The starting design was a 64-residue minibinder whose two helices lay against a helical face of protein kilB from Actinomycetes.

Target sequence: MAGDLWTPVASMVGVAVGGGLTYLTQRTTQRAADRAEERRRAAALAEERRAEHIRTVLEFVRCALEAEGVAHARPPRWEVGDEWYRTARPAMDGLRIAENGVQLLCAPGLHAPATAYARALNQAVWQESDGTGLAERLEPFKAEFLAAARRGLS

Starting sequence: NEKEKAIKFLEAKEKAAEEMLKMVKEEEKDDDDDDDDEDDEEVIKFAKSQLSFIEGALEFLRSA

The predicted pose of the binder on its target:
């Protein structure tokens, strides 16, 4: 039995190996936990941006629906004091603010579609073309905006 | 929660547009040739356009 000389050597190797494995295990576990937290943080930020995109798009949709409503209800002639004007002006101001929200909070791919749609709505409300064909005139802008908004979900 | 609020808003607008179509349909039932049929057609087009846009917005939300 070479146990007496072999035992101190084996014990010293065991301590070094055990110490090294403990250190590597602790470092690896800590790095895994750090990476897991980073992934959770990144996912939370992405979800917040996605939620903000959705909220911003829906606020624009709300304002666009109201603007189309006032365009549809536009009288043949109107003056600044009229009830229609008192409804139309706040609706169009709200649309401008919502468009600014798209510019600030949404990806660039949505900017031009939102601007084009807001411009078409502004023309429908304030321009004097007759009310016929309003739905047909707005349809391409609605389609382009919704398609761009869907692309922004990624 | 924000998504649920948006869905409720859109469903309310959808219901309003459907009621507009229903009201035009009920007036048509009671009237003769003295109606403004062209005005009724534009109201119907407007309501259908609103419904189509609202459905597109709901699909956007479901894709989210």
């Amino acid at each position: 039995m070479a146990g007496d000389l072999w035992t101190p050597v084996a014990s010293m190797v065991g301590v070094a190996v055990g110490g090294g494995l403990t250190y590597l295990t602790q470092r690896t576990t800590q790095r895994a936990a750090d990476r897991a937290e980073e992934r959770r943080r990144a996912a939370a930020l992405a979800e917040e941006r996605r939620a903000e995109h959705i909220r911003t798009v829906l606020e624009f949709v709300r304002c666009a629906l109201e603007a189309e409503g006032v365009a549809h209800a536009r009288p043949p002639r109107w003056e600044v004091g009229d009830e229609w004007y008192r409804t139309a002006r706040p609706a169009m101001d709200g649309l401008r603010i919502a468009e600014n929200g798209v510019q600030l909070l949404c990806a660039p791919g949505l900017h031009a579609p939102a601007t084009a749609y807001a411009r078409a709505l502004n023309q429908a409300v304030w321009q004097e073309s007759d009310g016929t064909g309003l739905a047909e005139r707005l349809e391409p802008f609605k389609a382009e905006f919704l398609a761009a908004a869907r692309r922004g979900l990624s | 929660n924000e998504k649920e609020k948006a869905i409720k808003f859109l469903e309310a607008k959808e219901k309003a547009a459907e009621e507009m179509l229903k009201m035009v349909k009920e007036e048509e039932k009671d009237d003769d040739d003295d109606d403004d049929d062209e005005d009724d057609e534009e109201v119907i087009k407007f309501a259908k356009s609103q419904l189509s846009f609202i459905e597109g917005a709901l699909e956007f939300l479901r894709s989210a």

The binder's second helix supplied most of the interface, setting F46, F53 and F60 against the target, with salt bridges from K45 to target E136 and from E59 to target R150. On the first helix, A6 and F9 met target L58 and R62. All structures and outcomes described here were computed, with no affinity measurements behind them. Each design was made from, and compared with, the best so far, called the template.

## Design 1: E42Q and F53E

Binder E42, which touched target T132, became glutamine, and F53, nested among target V61, L65, Y117, K142 and L146, became glutamate. Predicted affinity was far lower, and no reliable complex emerged. Placing a charge in a largely hydrophobic pocket was the likelier cause.

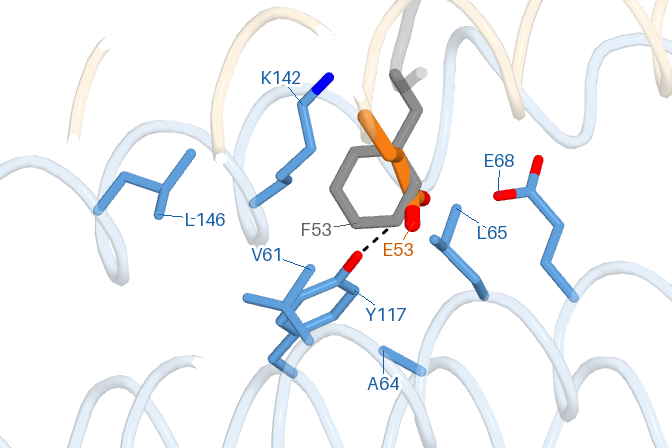
F53E beside target V61, L65, Y117 and L146, with the old side chain gray, the new one orange and target residues blue. These views use one predicted model apiece and draw its polar contacts as dashes; the text counts only contacts that most of the models share.

## Design 2: S49R and F60I

S49R replaced a serine that touched target A135 and hydrogen-bonded to K142, while F60I removed a ring surrounded by target H53, I54, V57, A149, R150 and L153. The pair was expected to reduce affinity greatly. The binder could not be placed with confidence; arginine may have repelled target K142, and isoleucine may have underfilled the ring's site.

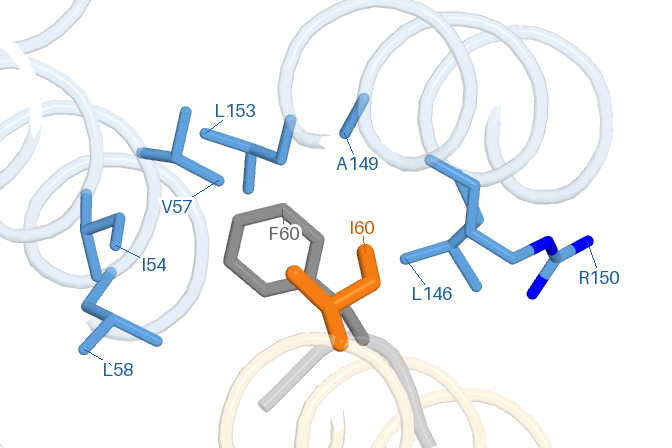
F60I among target I54, V57, A149, R150 and L153.

## Design 3: E42D and S49V

E42D shortened the acidic side chain beside target T132, and S49V removed the hydroxyl near target K142. Predicted affinity was much lower, leaving the binding mode uncertain. Valine offers no side-chain hydrogen bond and suits helices poorly, either of which could have contributed.

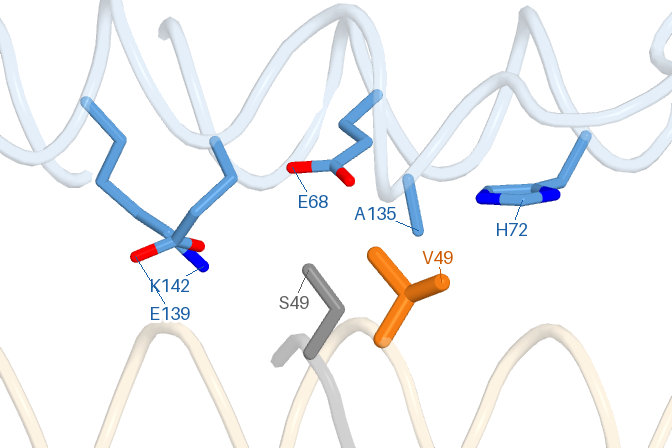
S49V near target A135, E139 and K142.

## Design 4: F46D and L61Y

Aspartate replaced binder F46, which lay across target E68, G69 and H72, and tyrosine replaced L61, next to target L58. These changes were expected to reduce affinity sharply, and gave no dependable structure. Repulsion from target E68 and crowding around the tyrosine were both plausible.

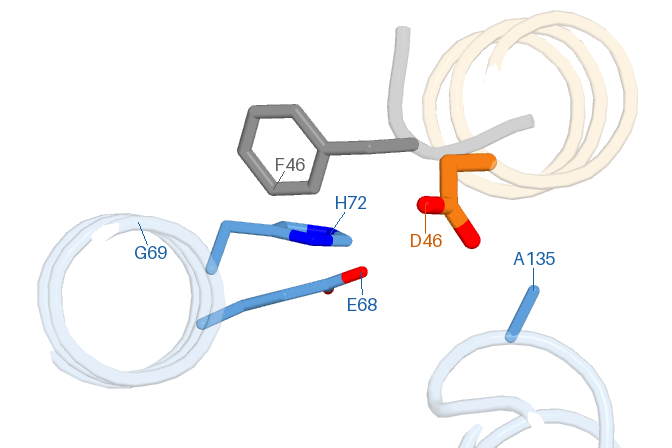
F46D facing target E68, G69 and H72.

## Design 5: E42M and F60M

Methionine replaced both binder E42, beside target T132, and F60, in the pocket between target I54 and L153. Predicted affinity was far lower. M42 touched target G131, while M60 kept target A149, R150 and L153 but lost H53, I54 and V57. The salt bridge to target R150 also disappeared. A flexible chain apparently could not span the pocket as the ring had.

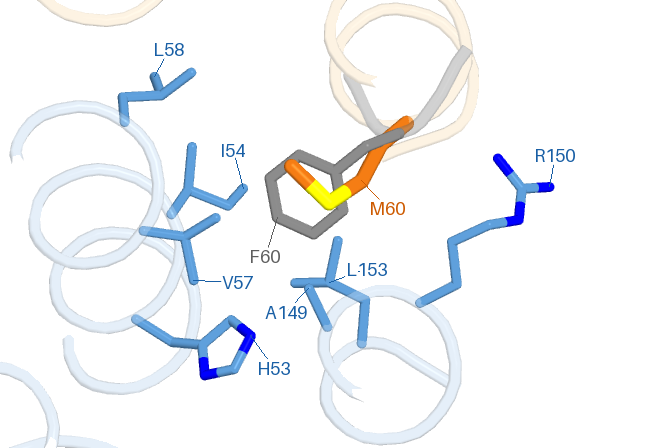
F60M among target H53, I54, V57, A149 and L153.

## Design 6: E59Q and F60H

E59Q neutralized the partner of target R150, and F60H put a smaller, polar ring into the pocket lined by target I54 and L153. A large reduction in affinity was expected. No trustworthy arrangement was found, perhaps because charge pairing and hydrophobic burial were weakened together.

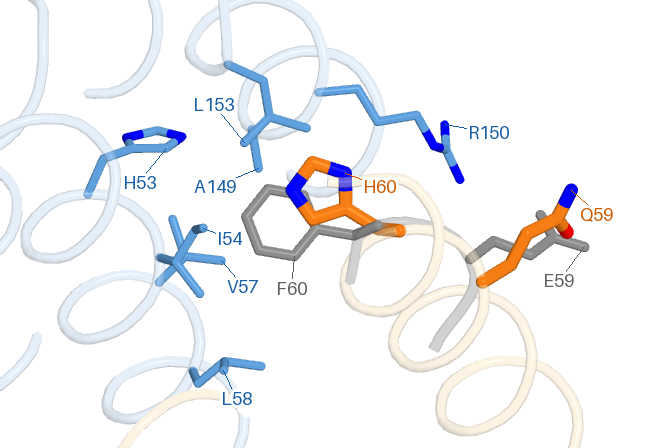
F60H and E59Q, laid onto the template's pose, near target I54, R150 and L153.

## Design 7: F53E and G56W

F53E, in the pocket around target V61 and Y117, was combined with G56W, at a glycine that grazed target L146 and R150. Predicted affinity was much lower, with no credible complex. The buried carboxylate was again suspect, although tryptophan may also have lacked room.

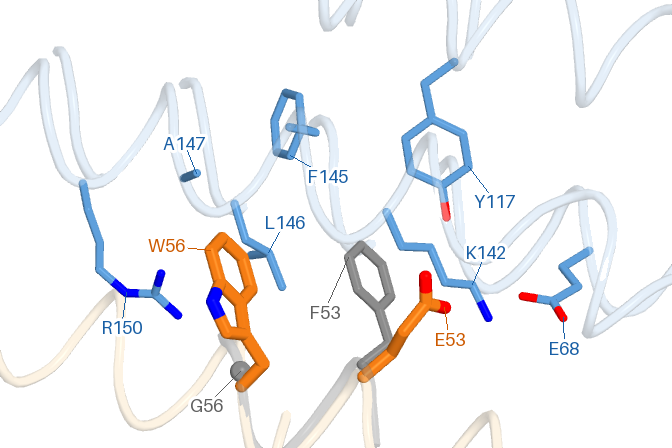
F53E and G56W, overlaid on the template's pose, with target Y117, K142, L146 and R150.

## Design 8: D39Q and A57V

D39Q altered a residue with no persistent target contact, and A57V enlarged one that only brushed target V61 and L146. The pair was expected to enhance affinity, and this design became the template.

Binder V57 now rested against target V61, while Q39 remained unengaged. Target L65 gained binder F9 as a partner and lost binder I54; binder K45 settled against target E136, and S49 left target A135. Valine probably filled a small gap, though an indirect benefit from D39Q could not be excluded.

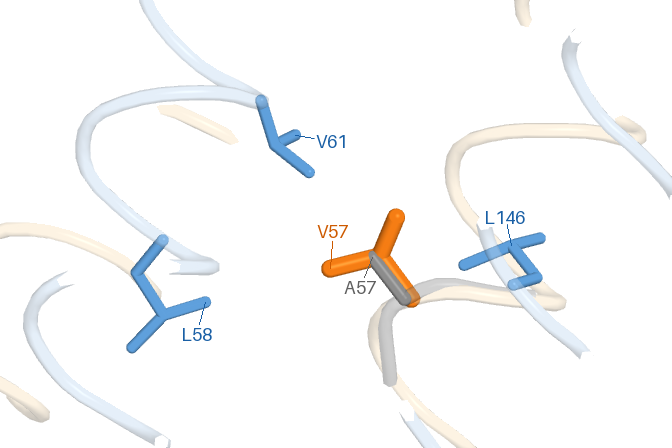
A57V beside target L58, V61 and L146.

## Design 9: S49N and A64K

Asparagine replaced binder S49, the hydrogen-bond partner of target K142, and lysine replaced the terminal A64, which touched target I54 and L153. Predicted affinity was far lower than the new template's. N49 kept the hydrogen bond, but K64 made no lasting contact, suggesting that lysine suited this nonpolar patch poorly.

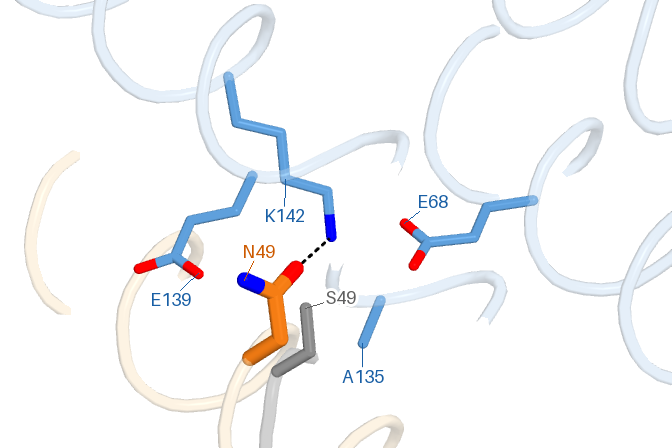
S49N near target A135, E139 and K142.

## Design 10: A6V and L10Y

On the first helix, A6V enlarged the residue against target L58, and L10Y replaced a leucine that skimmed target V61 and L65. Predicted affinity was lower. V6 retained its contact and Y10 stayed peripheral, but binder F9 lost target R62 and L65. The added bulk may have nudged this helix away.

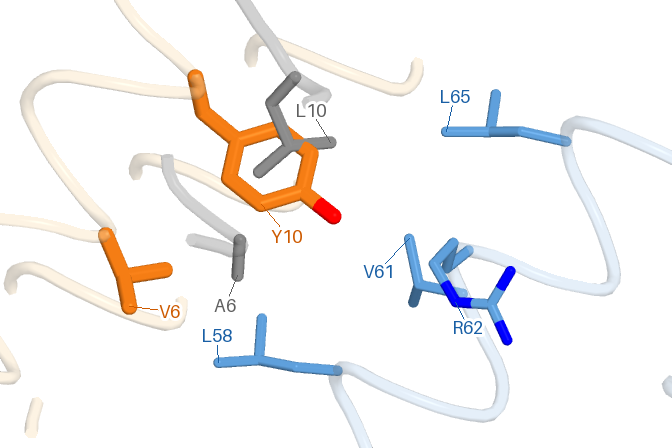
L10Y and A6V opposite target L58, V61, R62 and L65.

## Design 11: E42R and L61W

Binder E42, which in this template hydrogen-bonded to the backbone of target L134, became arginine, and L61, against target L58, became tryptophan. Together they were expected to reduce affinity greatly. R42 bonded to the backbone of target H72 instead. W61 spread across target I54, V57, L58 and L153, while binder F60 lost target H53 and I54, as though the two rings competed for space.

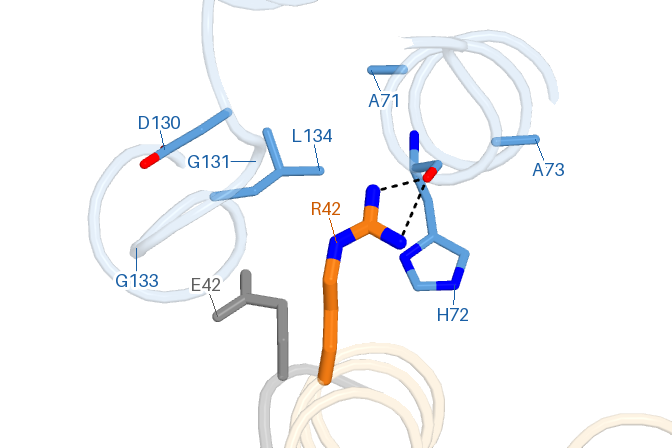
E42R near target H72, G131 and L134.

## Design 12: F46M and G56S

F46M removed the ring covering target E68, G69 and H72, and G56S added a side chain near target L146. Predicted affinity was much lower. M46 held only target H72; S56 made a backbone hydrogen bond to target R150, but binder S63 lost its bond to target R50. Poorer coverage by methionine probably contributed.

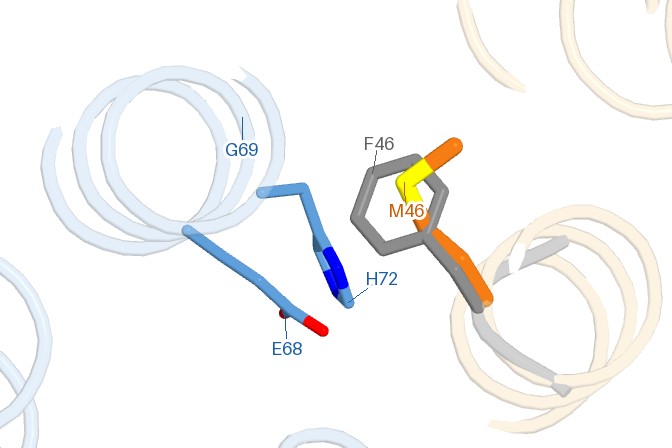
F46M against target E68, G69 and H72.

## Design 13: F53L and A64I

Leucine replaced binder F53 in the pocket containing target Y117, and isoleucine replaced binder A64 beside target I54 and L153. The expected reduction in affinity was large. L53 kept the other pocket contacts but fell short of Y117, while I64 traded target L153 for R50. Hydrophobicity alone seemed insufficient without the matching shape.

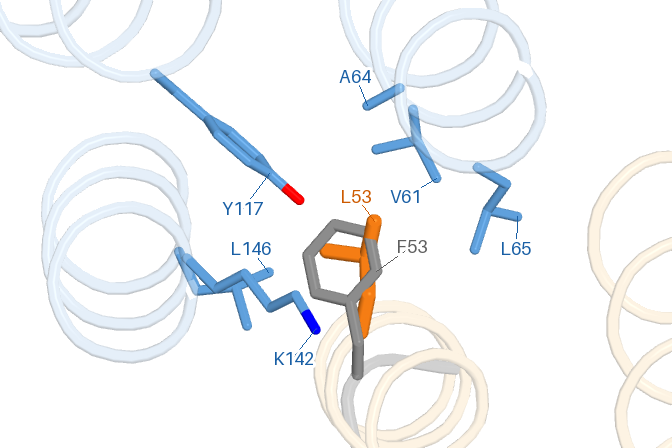
F53L among target V61, L65, Y117, K142 and L146.

## Design 14: Q50E and V57A

Q50E charged a residue lightly touching target L65 and E68, and V57A restored alanine opposite target V61. Predicted affinity was far lower. E50 sat close to the similarly charged target E68, and A57 scarcely reached V61. Both repulsion and a reopened gap were likely, so the value of valine was not isolated.

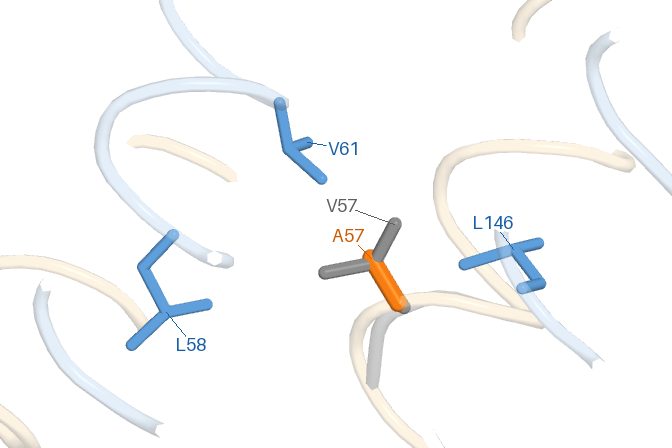
V57A beside target L58, V61 and L146.

## Design 15: F46Q and F53P

F46Q replaced the ring against target H72, and F53P the ring reaching target Y117. These changes were expected to reduce affinity severely, and the binder's position was unresolved. Besides the loss of both aromatic surfaces, proline probably disrupted the second helix.

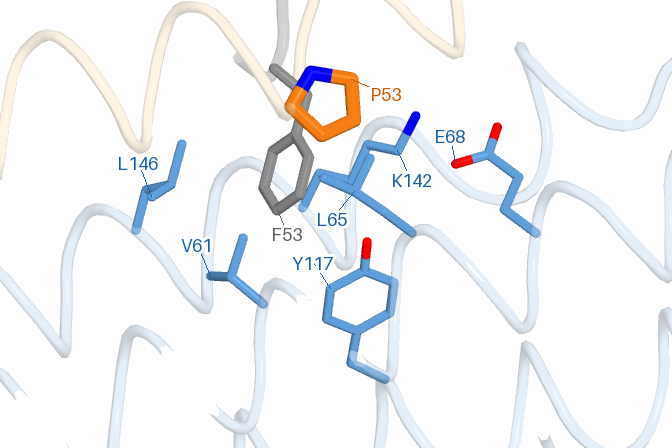
F53P, superposed on the template's pose, near target V61, L65, Y117 and L146.

## Design 16: Q50S and F53Y

Q50S shortened a residue at the fringe of target L65 and E68, and F53Y added a hydroxyl to the ring between target V61, Y117 and L146. Predicted affinity was much lower, and no convincing complex formed. The pocket may have had no room or partner for a hydroxyl, although serine could also have weakened the helix.

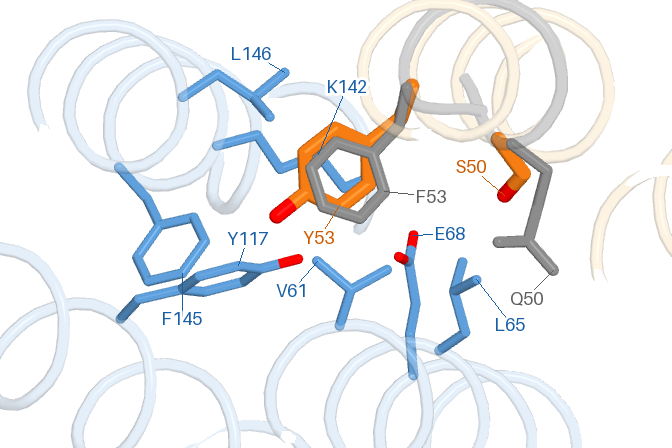
F53Y and Q50S, laid onto the template's pose, with target L65, E68, Y117 and F145.

## Design 17: F9T and L61F

Threonine replaced binder F9, which leaned on target R62 and L65, and phenylalanine replaced L61, beside target L58. Affinity was predicted to be far lower. T9 retained only target R62. F61 reached target I54 while binder F60 lost target H53 and I54, echoing the apparent competition seen with L61W.

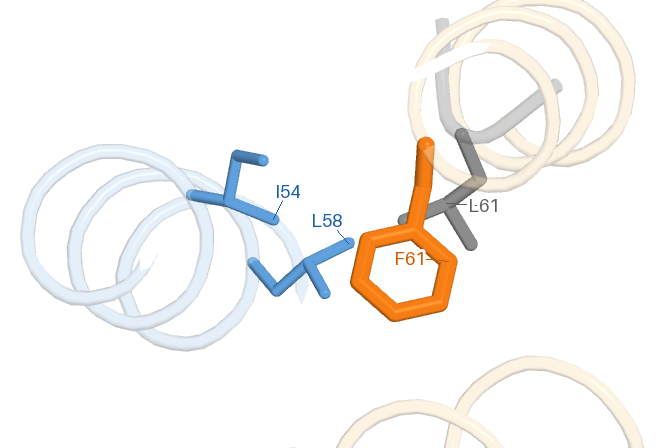
L61F next to target I54 and L58.

## Design 18: E42W and A64I

E42W removed the carboxylate bonded to the backbone of target L134, and A64I enlarged the residue against target I54 and L153. The pair was expected to reduce affinity greatly. Without a reliable structure, no contacts were available to explain the loss.

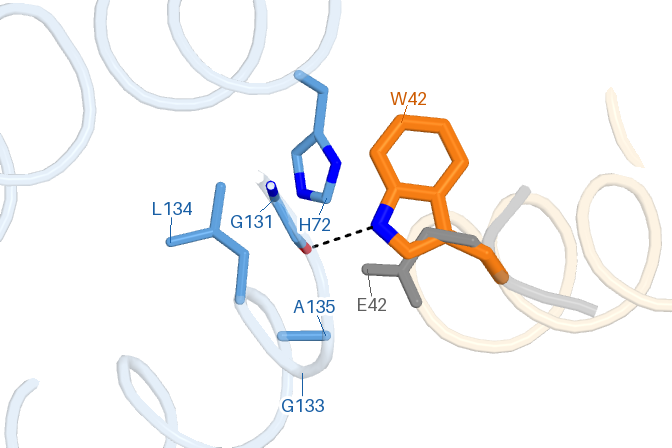
E42W near target H72, G133 and L134.

## Design 19: F46Y and L61I

F46Y added a hydroxyl to the ring over target E68, G69 and H72, and L61I reshaped the side chain against target L58. Predicted affinity was higher, and both changes were kept.

Y46 touched target E68 and H72, I61 retained target L58, and binder F60 now reached L58 too. Tyrosine may have suited its polar surroundings, while isoleucine may have let F60 settle, but their effects were not separated.

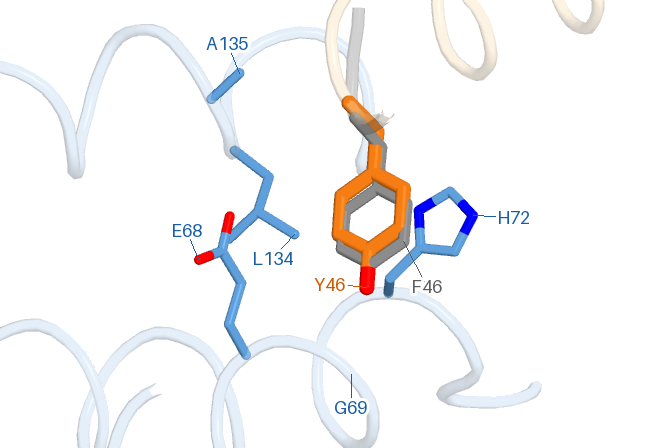
F46Y facing target E68, G69 and H72.

## The resulting interface

Design 19 was the best overall, carrying D39Q, F46Y, A57V and L61I. Its interface was modelled with confidence, and its predicted affinity was far higher than that of the starting design.

Final sequence: NEKEKAIKFLEAKEKAAEEMLKMVKEEEKDDDDDDDDEQDEEVIKYAKSQLSFIEGVLEFIRSA

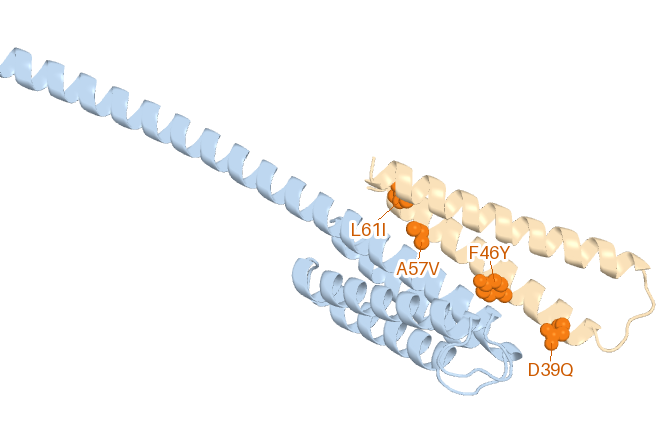
The final complex, with the target pale blue, the binder pale orange and side chains differing from the start as orange spheres.

Because changes came in pairs, preferences at single positions remained inferences. The predictions favored phenylalanine at binder positions 53 and 60, the first reaching target V61, L65, Y117 and L146, the second bridging target I54 and V57 to A149 and L153. Every design replacing either had much lower predicted affinity. They also favored an aromatic ring at binder position 46 against target E68 and H72, valine at 57 against target V61, and a medium aliphatic residue at 61 against target L58.

Around this core, the favored binder kept F9, E42 and a small A64, with K45, S49 and E59 paired to target E136, K142 and R150, respectively. The predictions argued against polar or smaller residues in either phenylalanine pocket, acidic groups near target E68, proline within the second helix, and bulky rings at binder position 61.